Nanobody design against a Hymenolepididae SUI1 domain-containing protein

The target was a SUI1 domain-containing protein from Hymenolepididae, with the sequence: MKRDQNFRFYDPYADEEIEQPEDGLVHIRVHKQAIHKFVTTVSGVPEKYHLRTILKCCMREFGCKGGIKQNNEFNEVMLLQGDRRTGVYEFLTENNLVSPECIRVHGN

The starting nanobody, numbered sequentially rather than by an antibody scheme, was: QVQLQESGGGLVQAGGSLRLSCAASGSTGSINMAGWYRQAPGKQREFVAISIIDVADYAGSVKGRFTISRDNAKNTVYLQMNSLEPEDTAVYYCNVQIGSSEYWGQGTQVTVSA

Modelled complex:
């Protein structure tokens, strides 16, 4: 066997971060890809905002790459390079897109 | 208290242009999100364009032909429609968010003749 006993690439939260909890909240999480490499996931964004447009806003604002993982038309998760938890929270609340009480920012 | 007034619809020949306007009155807040949707007879309402802050996105069928814009001083949203095709015939609805509240216009008919 190749030396794939390194489990750092199969962070259990990476797979769970694809899920859209049925609690009506926006969930902002960070996942460690490697030392000093992070990915931020944002799930539960209301469909009316067209997540691709929010993604474009965030990539411009943070100067980072990002993407959307599609499960179906109602279960999309936004991905942003780096730890953008604070930035996404501020973008959503300061622009009145999502109320603070409807956002859950998860710790490491 | 917020009222949306849509205008600019009508009849136009294929290849022509129209500019839709949607003016919000009775508000002290800025438009955070604006969008245009359309509904042809017997079909579901479909997405046309959206603007969040100053970033816009479009349905694939109208990209390159339609442009959403707005004038924040007038709380007015525009949809410039160029190179119109008969398939663009529909009732067009504006949708805006001001503060935490969402508002919809009454719709304006756009008819594109061959």
């Amino acid at each position: 066997m190749k030396r794939d006993q390194n489990f750092r690439f199969y962070d259990p939260y990476a797979d769970e971060e694809i899920e859209q909890p049925e609690d009506g909240l926006v969930h902002i999480r960070v996942h460690k890809q490697a030392i000093h490499k992070f990915v931020t996931t944002v799930s539960g964004v209301p469909e009316k905002y067209h997540l691709r447009t929010i993604l474009k806003c965030c990539m411009r604002e943070f100067g980072c790459k990002g993407g959307i993982k599609q499960n179906n038309e109602f279960n999309e998760v936004m991905l942003l390079q780096g730890d953008r938890r604070t930035g996404v929270y501020e973008f959503l609340t300061e622009n009145n897109l999502v109320s603070p009480e409807c956002i859950r920012v998860h710790g490491n | 208290q917020v009222q949306l007034q849509e205008s600019g619809g009508g009849l136009v020949q294929a290849g022509g242009s129209l500019r839709l306007s949607c003016a919000a009155s009775g508000s002290t807040g800025s438009i955070n999100m604006a969008g245009w949707y359309r509904q042809a007879p017997g079909k579901q309402r479909e997405f046309v364009a959206i603007s969040i802050i100053d970033v816009a996105d479009y349905a694939g069928s109208v990209k390159g032909r339609f442009t959403i814009s707005r004038d924040n001083a007038k709380n007015t949203v525009y949809l410039q429609m160029n190179s119109l095709e008969p398939e663009d015939t529909a009732v067009y609805y504006c949708n805006v968010q001001i503060g935490s509240s969402e508002y919809w216009g009454q719709g304006t008919q756009v008819t594109v003749s061959a």

All structures, and all judgments of stronger, weaker or unchanged binding, were computed rather than measured.

In trial 1, after I52A+D54N in CDR2, the binder showed a predicted loss in affinity relative to the starting design. Binder I52 had rested against target Y49, T53, C57 and L97, while binder D54 had formed a salt bridge with target R60. The variant could not be placed reliably on the target. Either the smaller nonpolar side chain or the missing charge could have been responsible. The starting design remained the parent sequence, on which the next replacements were made.

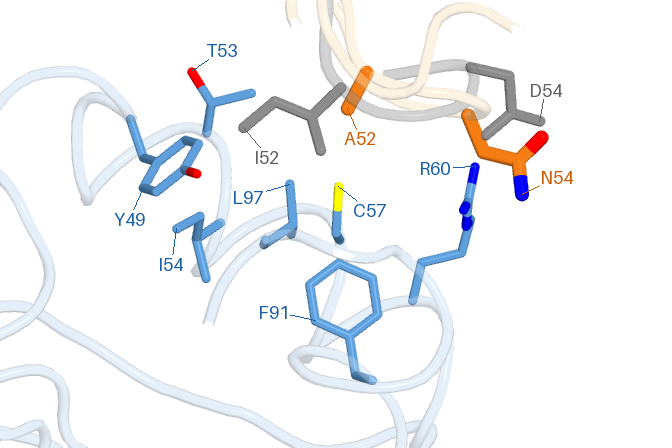
I52A+D54N laid onto the parent pose near target Y49, T53, C57, R60 and L97, with old side chains gray, new ones orange and target residues blue. Here and below, any dashes link polar atoms that lie close in one sampled model; the text goes by what most predictions agree on, which may be fewer bonds.

In trial 2, predicted binding after D54Y+D57Q was greatly reduced. These CDR2 aspartates had paired with basic residues on a target helix, binder D54 with R60 and binder D57 with R52 and K56. No dependable arrangement of the complex emerged. Removing negative charge opposite this positive surface was a likely cause, although the share of each replacement was unknown. Neither was kept.

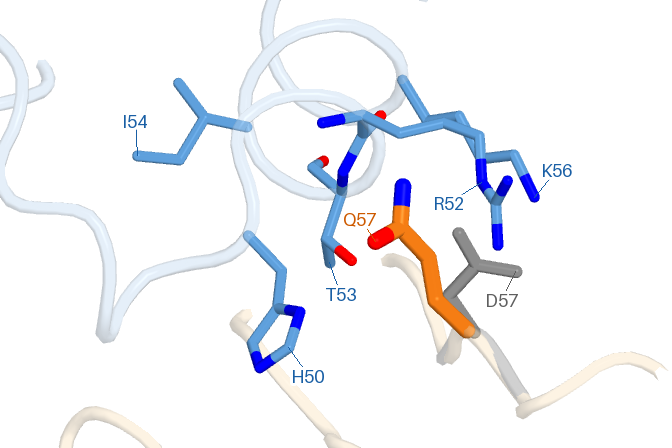
D57Q laid onto the parent pose beside target H50, R52, T53 and K56.

In trial 3, introducing I50N+S100E was predicted to raise binding. In CDR2, I50 had lain against target Y49, H50 and T53; N50 stayed against H50 and hydrogen-bonded to T53. In CDR3, S100 had lacked a steady partner, and E100 only grazed target S99. Elsewhere, the backbone of binder A56 gained a hydrogen bond to target K56, binder D57 settled against target R52, and binder I52 lost contact with target Y49. An amide plausibly suited the threonine hydroxyl better than a hydrocarbon had, but neither replacement was tested alone. Both entered the parent sequence.

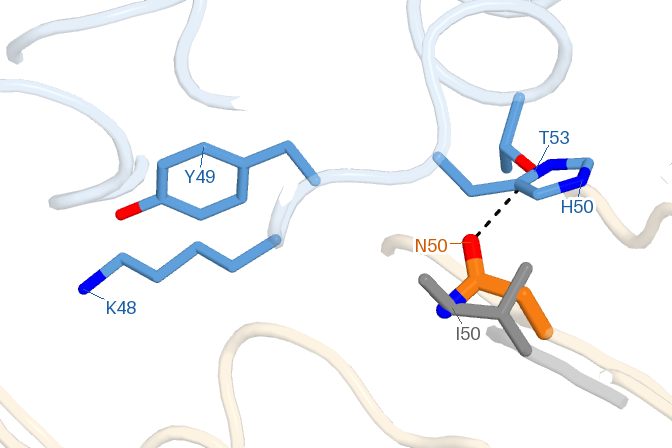
I50N with target K48, Y49, H50 and T53.

Trial 4 assessed A56L in CDR2, and the computed verdict was detrimental. Leucine preserved the hydrogen bond to target K56, which came from the backbone, and its larger side chain found no partner. Binder E100 gained closer contact with target S99. These contacts did not explain the decline, and alanine stayed.

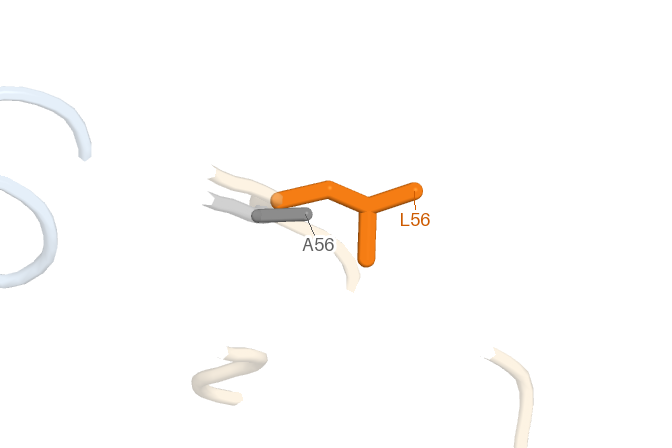
A56L, with no target residue near enough to be drawn.

In trial 5, the D57E variant was predicted to associate less readily than the parent sequence. Binder D57 had touched target H50 and R52, with a hydrogen bond to H50 and salt bridges to R52 and K56. Glutamate lay along target R52, T53 and K56 but retained only the K56 salt bridge, while binder V55 picked up contact with target T53. Since the charge was the same, the extra methylene probably put the carboxylate in a less suitable place. Aspartate was retained.

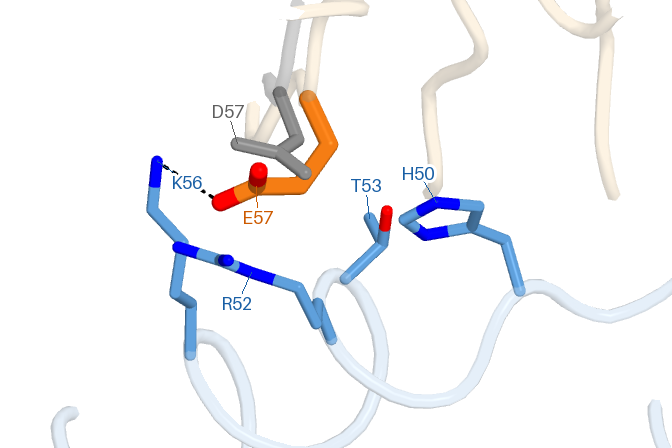
D57E with target H50, R52, T53 and K56.

In trial 6, after N32D in CDR1, the binder showed a large loss in predicted affinity. Binder N32 had leaned on target N96, whereas the variant had no trustworthy bound model. Aspartate is nearly the same size as asparagine, so the likely trouble was its charge or its inability to donate a side-chain hydrogen bond. The replacement was dropped.

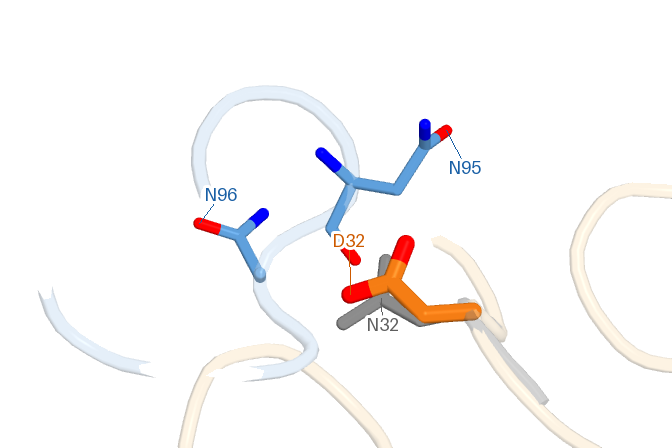
N32D laid onto the parent pose beside target N95 and N96.

In trial 7, modelled binding after S51Y+A56P in CDR2 was sharply reduced. Binder S51 had only brushed target T53, and the backbone of binder A56 had hydrogen-bonded to target K56. The variant's position on the target was uncertain. Proline removes the backbone NH and restricts loop shape, while tyrosine needs far more room than serine, so either might have disturbed CDR2. The parent sequence stood.

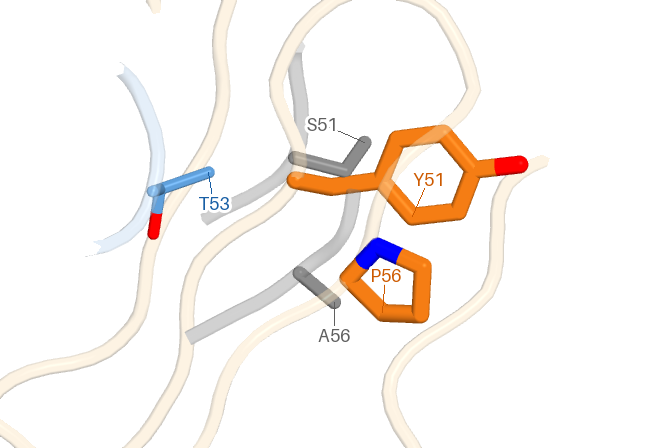
S51Y+A56P with target T53.

In trial 8, introducing I52T was predicted to lower binding substantially. Binder I52 had nestled among target T53, I54, C57 and L97, a largely nonpolar patch where a helix meets a loop. With threonine, no reliable complex was obtained. Threonine keeps the branched shape but is smaller and carries a hydroxyl, which suggested that this patch needed hydrophobic bulk. Isoleucine stayed.

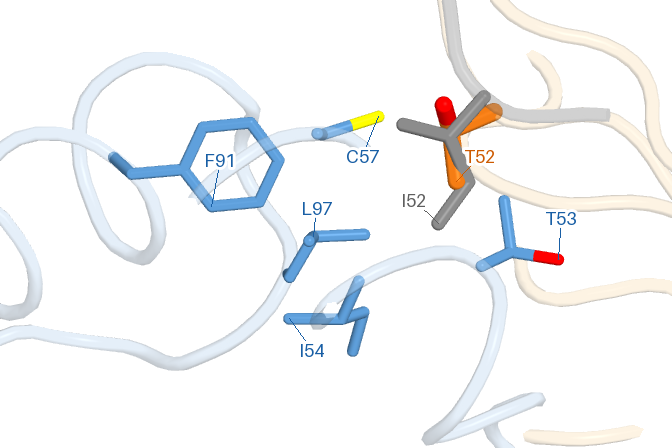
I52T with target T53, I54, C57, F91 and L97.

Trial 9 assessed N32S, and the computed verdict was inconsequential. Serine maintained the contact that binder N32 had made with target N96 and added a hydrogen bond to that residue's backbone, with no evident net benefit. Together with N32D, this suggested that the site tolerated small neutral hydrogen-bond donors much better than an acid. The parent sequence kept N32.

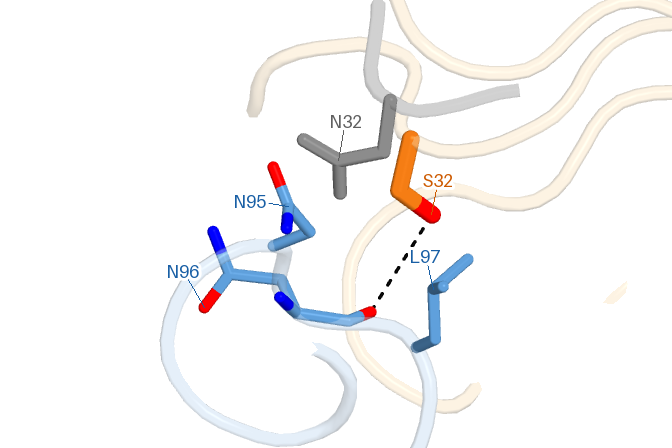
N32S with target N95, N96 and L97.

In trial 10, expected binding after N50I+V55I was greatly reduced. Binder N50 had touched target H50 and hydrogen-bonded to T53, and binder V55 had sat against target K56 and C57. The variant's contacts could not be established. Isoleucine at 50 could not make that hydrogen bond, but it had been accommodated in the starting design, so crowding at 55 may have contributed. The effects were not separated, and both replacements were discarded.

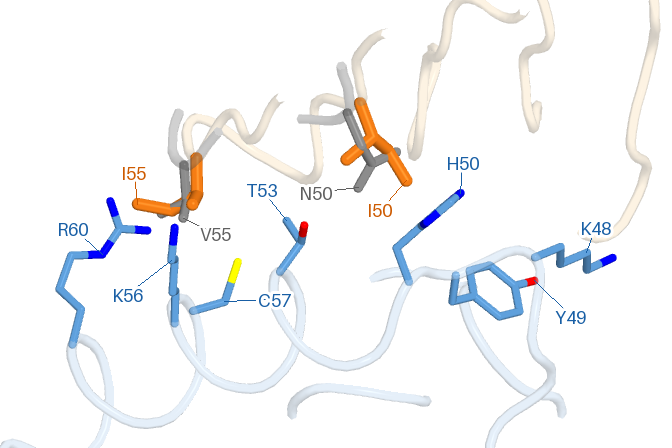
N50I+V55I with target Y49, H50, T53, K56, C57 and R60.

In trial 11, the I52D+V55A variant was predicted to associate far less readily than the parent sequence. Binder I52 had covered target T53, I54, C57 and L97, with binder V55 alongside on target K56 and C57. No convincing bound arrangement was found. Burying a carboxylate on a nonpolar patch is generally costly, and alanine would cover less of the helix than valine, so both could have hurt. Neither was carried forward.

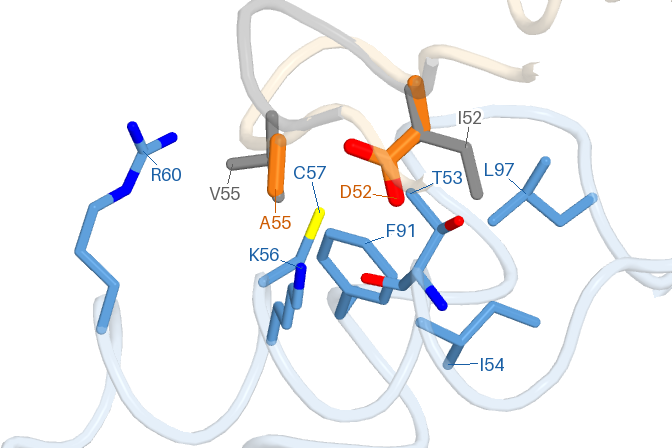
I52D+V55A laid onto the parent pose near target T53, I54, K56, C57 and L97.

In trial 12, after I52T+E100L, the binder showed a large predicted loss in affinity. Binder I52 had occupied the patch around target C57 and L97, whereas binder E100 had made only glancing contact with target S99. The variant could not be positioned with confidence. I52T alone had already caused a large decline in this parent sequence, so little could be learned about leucine at 100. The pair was set aside.

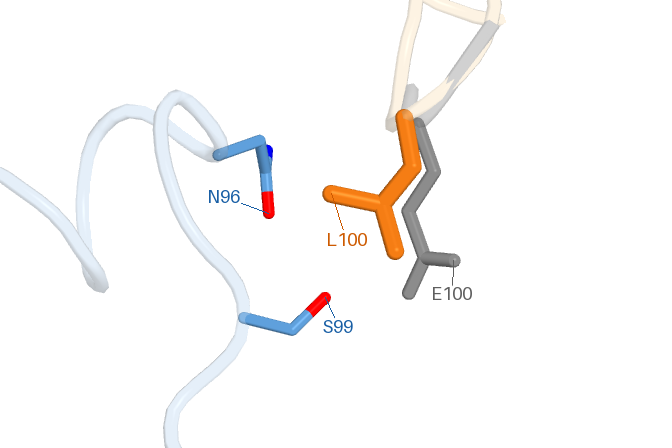
E100L laid onto the parent pose beside target N96 and S99.

In trial 13, introducing I53A in CDR2 was predicted to raise binding. Binder I53 had pressed against target N95, which alanine scarcely reached, and binder D57 gained contact with target T53. Trimming a bulky side chain may have let the loop seat more comfortably, although the contacts offered no firm explanation. I53A joined I50N+S100E in the parent sequence.

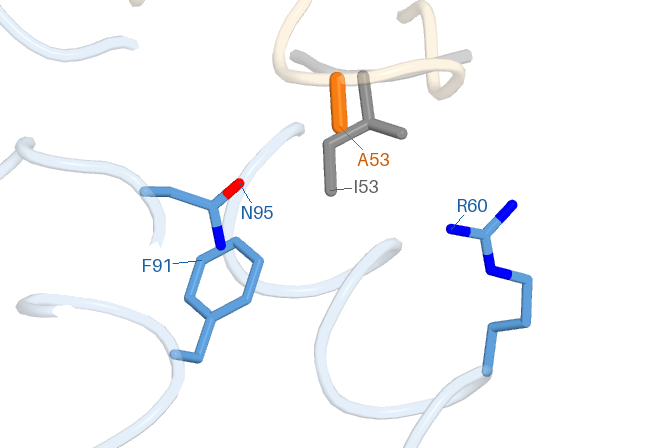
I53A with target R60, F91 and N95.

Trial 14 assessed D57Q alone, and the computed verdict was strongly detrimental. In this parent sequence, binder D57 had lain against target H50, R52, T53 and K56, with a salt bridge to K56. The glutamine variant yielded no dependable complex. Glutamate, of similar length, had been less damaging in an earlier parent sequence, which pointed to the lost charge as an important factor. Aspartate stayed.

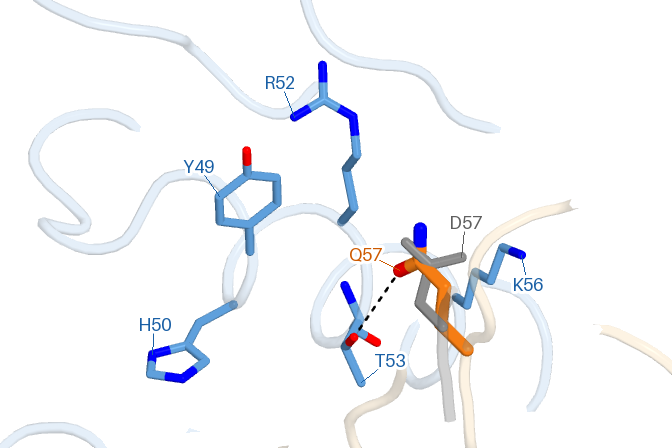
D57Q with target Y49, H50, R52, T53 and K56.

In trial 15, the Q97L+S101R variant, altered in CDR3, was predicted to associate more readily than the parent sequence. Binder Q97 had rested on target Y49 and hydrogen-bonded to it and to the backbone of target N96. Leucine gave up those bonds and lay against target K48 and Y49. Binder R101, like the serine before it, had no steady partner. Binder E100 gained a hydrogen bond to the backbone of target S99 and was no longer close to the like charge of target E101, while binder D57 lost contact with target T53.

Leucine plausibly suited the tyrosine ring and the hydrocarbon stem of the lysine, and reduced repulsion may also have helped. Arginine could have acted indirectly through the loop, so the gain belonged to the pair. Both entered the parent sequence.

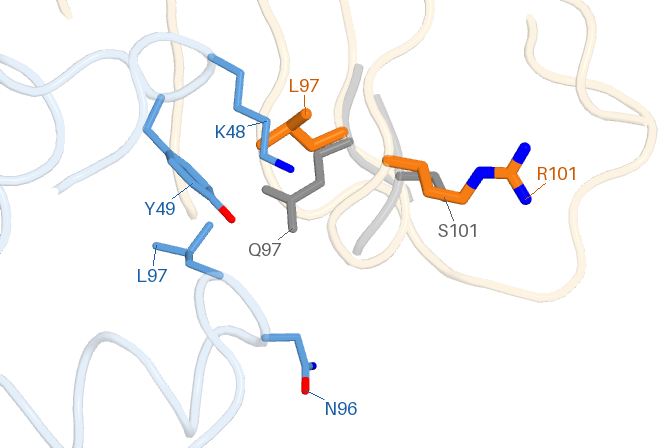
Q97L+S101R with target K48, Y49, N96 and L97.

In trial 16, after D57R, the binder showed a steep loss in modelled affinity. Binder D57 had hydrogen-bonded to target H50 and formed salt bridges with target R52 and K56. The arginine variant had no reliable placement, probably because it brought a long, positive side chain to an already positive site. It was not kept.

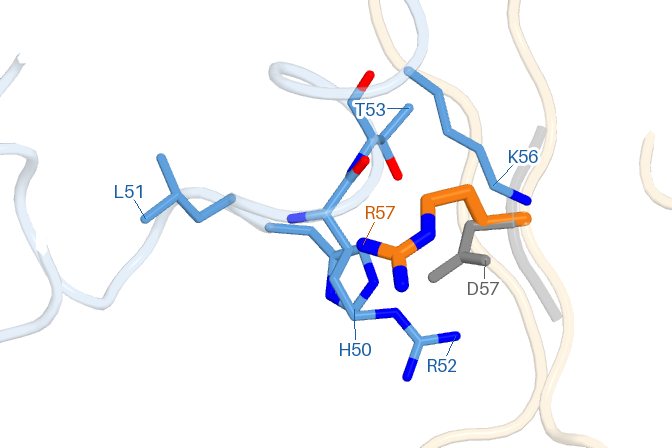
D57R laid onto the parent pose near target H50, R52, T53 and K56.

In trial 17, predicted binding after A56W+E102A was reduced. In CDR2, W56 kept the backbone hydrogen bond to target K56, and in CDR3, A102 still touched target K48 as glutamate had. Binder D57, however, no longer lay snugly against target H50. Bulk at 56 may have been unfavorable, as A56L had suggested, and removing an acid beside a lysine may have weakened attraction. The trial could not distinguish these causes, and the parent sequence stood.

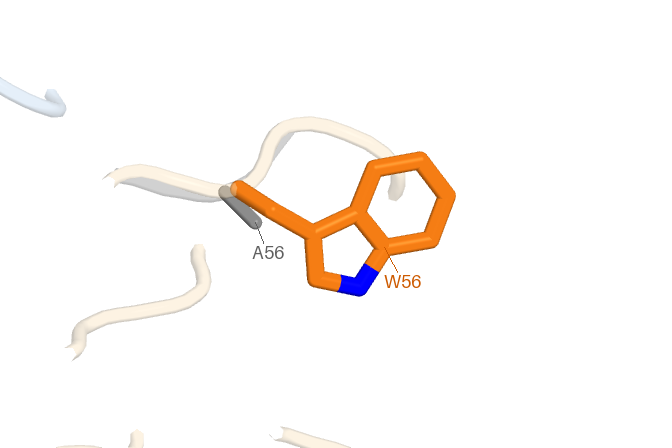
A56W, with no target residue near enough to be drawn.

In trial 18, introducing D57N was predicted to lower binding greatly. Asparagine touched only target T53, giving up the aspartate's hydrogen bond to target H50 and its salt bridges to R52 and K56. Binder N50 gained closer contact with target T53. Because asparagine nearly matches aspartate in shape, this was the clearest sign that the position depended on negative charge. Aspartate was retained.

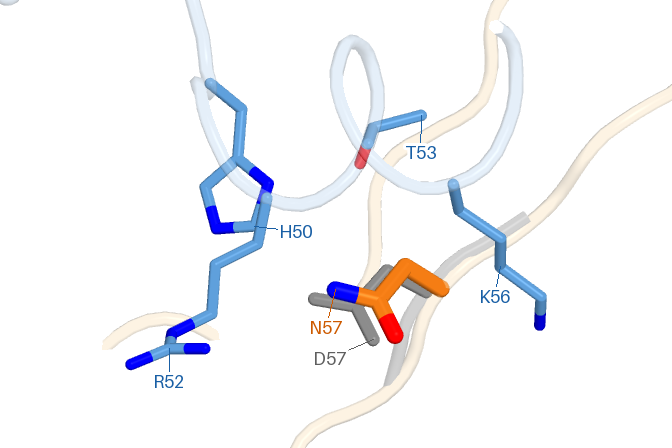
D57N with target H50, R52, T53 and K56.

Trial 19 assessed V55P, and the computed verdict was strongly detrimental. Binder V55 had rested against target K56 and C57, whereas proline made no steady contact and the nanobody adopted a different pose. Its ring may have forced a backbone shape that kept CDR2 from following the target helix. The replacement was discarded.

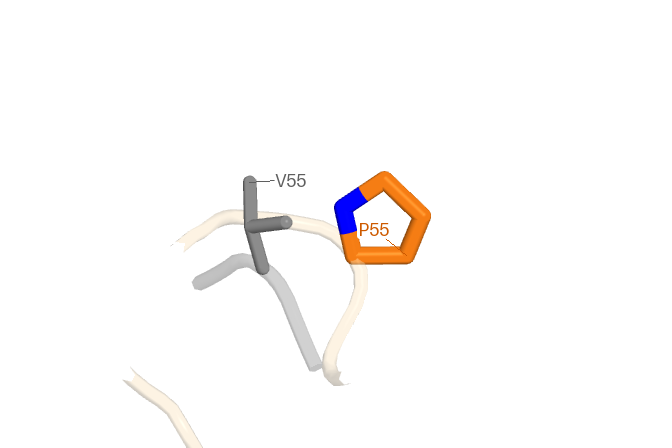
V55P with the parent binder laid onto the variant's pose and no target residue near enough to be drawn.

The best design overall carried I50N+I53A+Q97L+S100E+S101R. It was predicted to bind far better than the starting nanobody, and its interface was modelled with confidence. Its sequence was: QVQLQESGGGLVQAGGSLRLSCAASGSTGSINMAGWYRQAPGKQREFVANSIADVADYAGSVKGRFTISRDNAKNTVYLQMNSLEPEDTAVYYCNVLIGEREYWGQGTQVTVSA

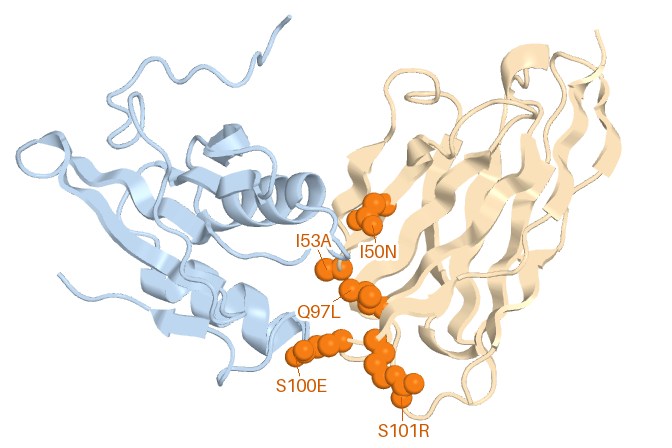
The whole final complex, with the target pale blue, the binder pale orange and the side chains that differ from the start as orange spheres.

The predictions favored a binder whose CDR2 matched both the charged and the nonpolar parts of the target helix. Binder position 57 called for aspartate, facing target H50, R52 and K56; glutamate was worse, and asparagine, glutamine and arginine were far worse. Binder position 52 favored hydrophobic isoleucine against target T53, I54, C57 and L97, with valine at binder 55 beside target K56 and C57. Alanine was preferred to the larger side chains tried at binder 53 and 56. The best design also paired binder D54 with target R60 and binder N50 with target T53, although neither position was varied alone.

Around that core, the predictions favored a small neutral polar residue, asparagine or serine, at binder 32 next to target N96. Binder M33 and framework F47 covered target Y49 and H50 respectively and were never varied. In CDR3, the favored combination put binder L97 against target K48 and Y49, binder E100 at target S99 and binder E102 beside target K48, with binder R101 making no steady contact; all of these were tested only in paired replacements. The changes to avoid, on these predictions, were removing or reversing the charge at binder 57, a smaller polar residue at 52, an acid at 32, added bulk at 56, and proline at 55 or, less certainly, at 56.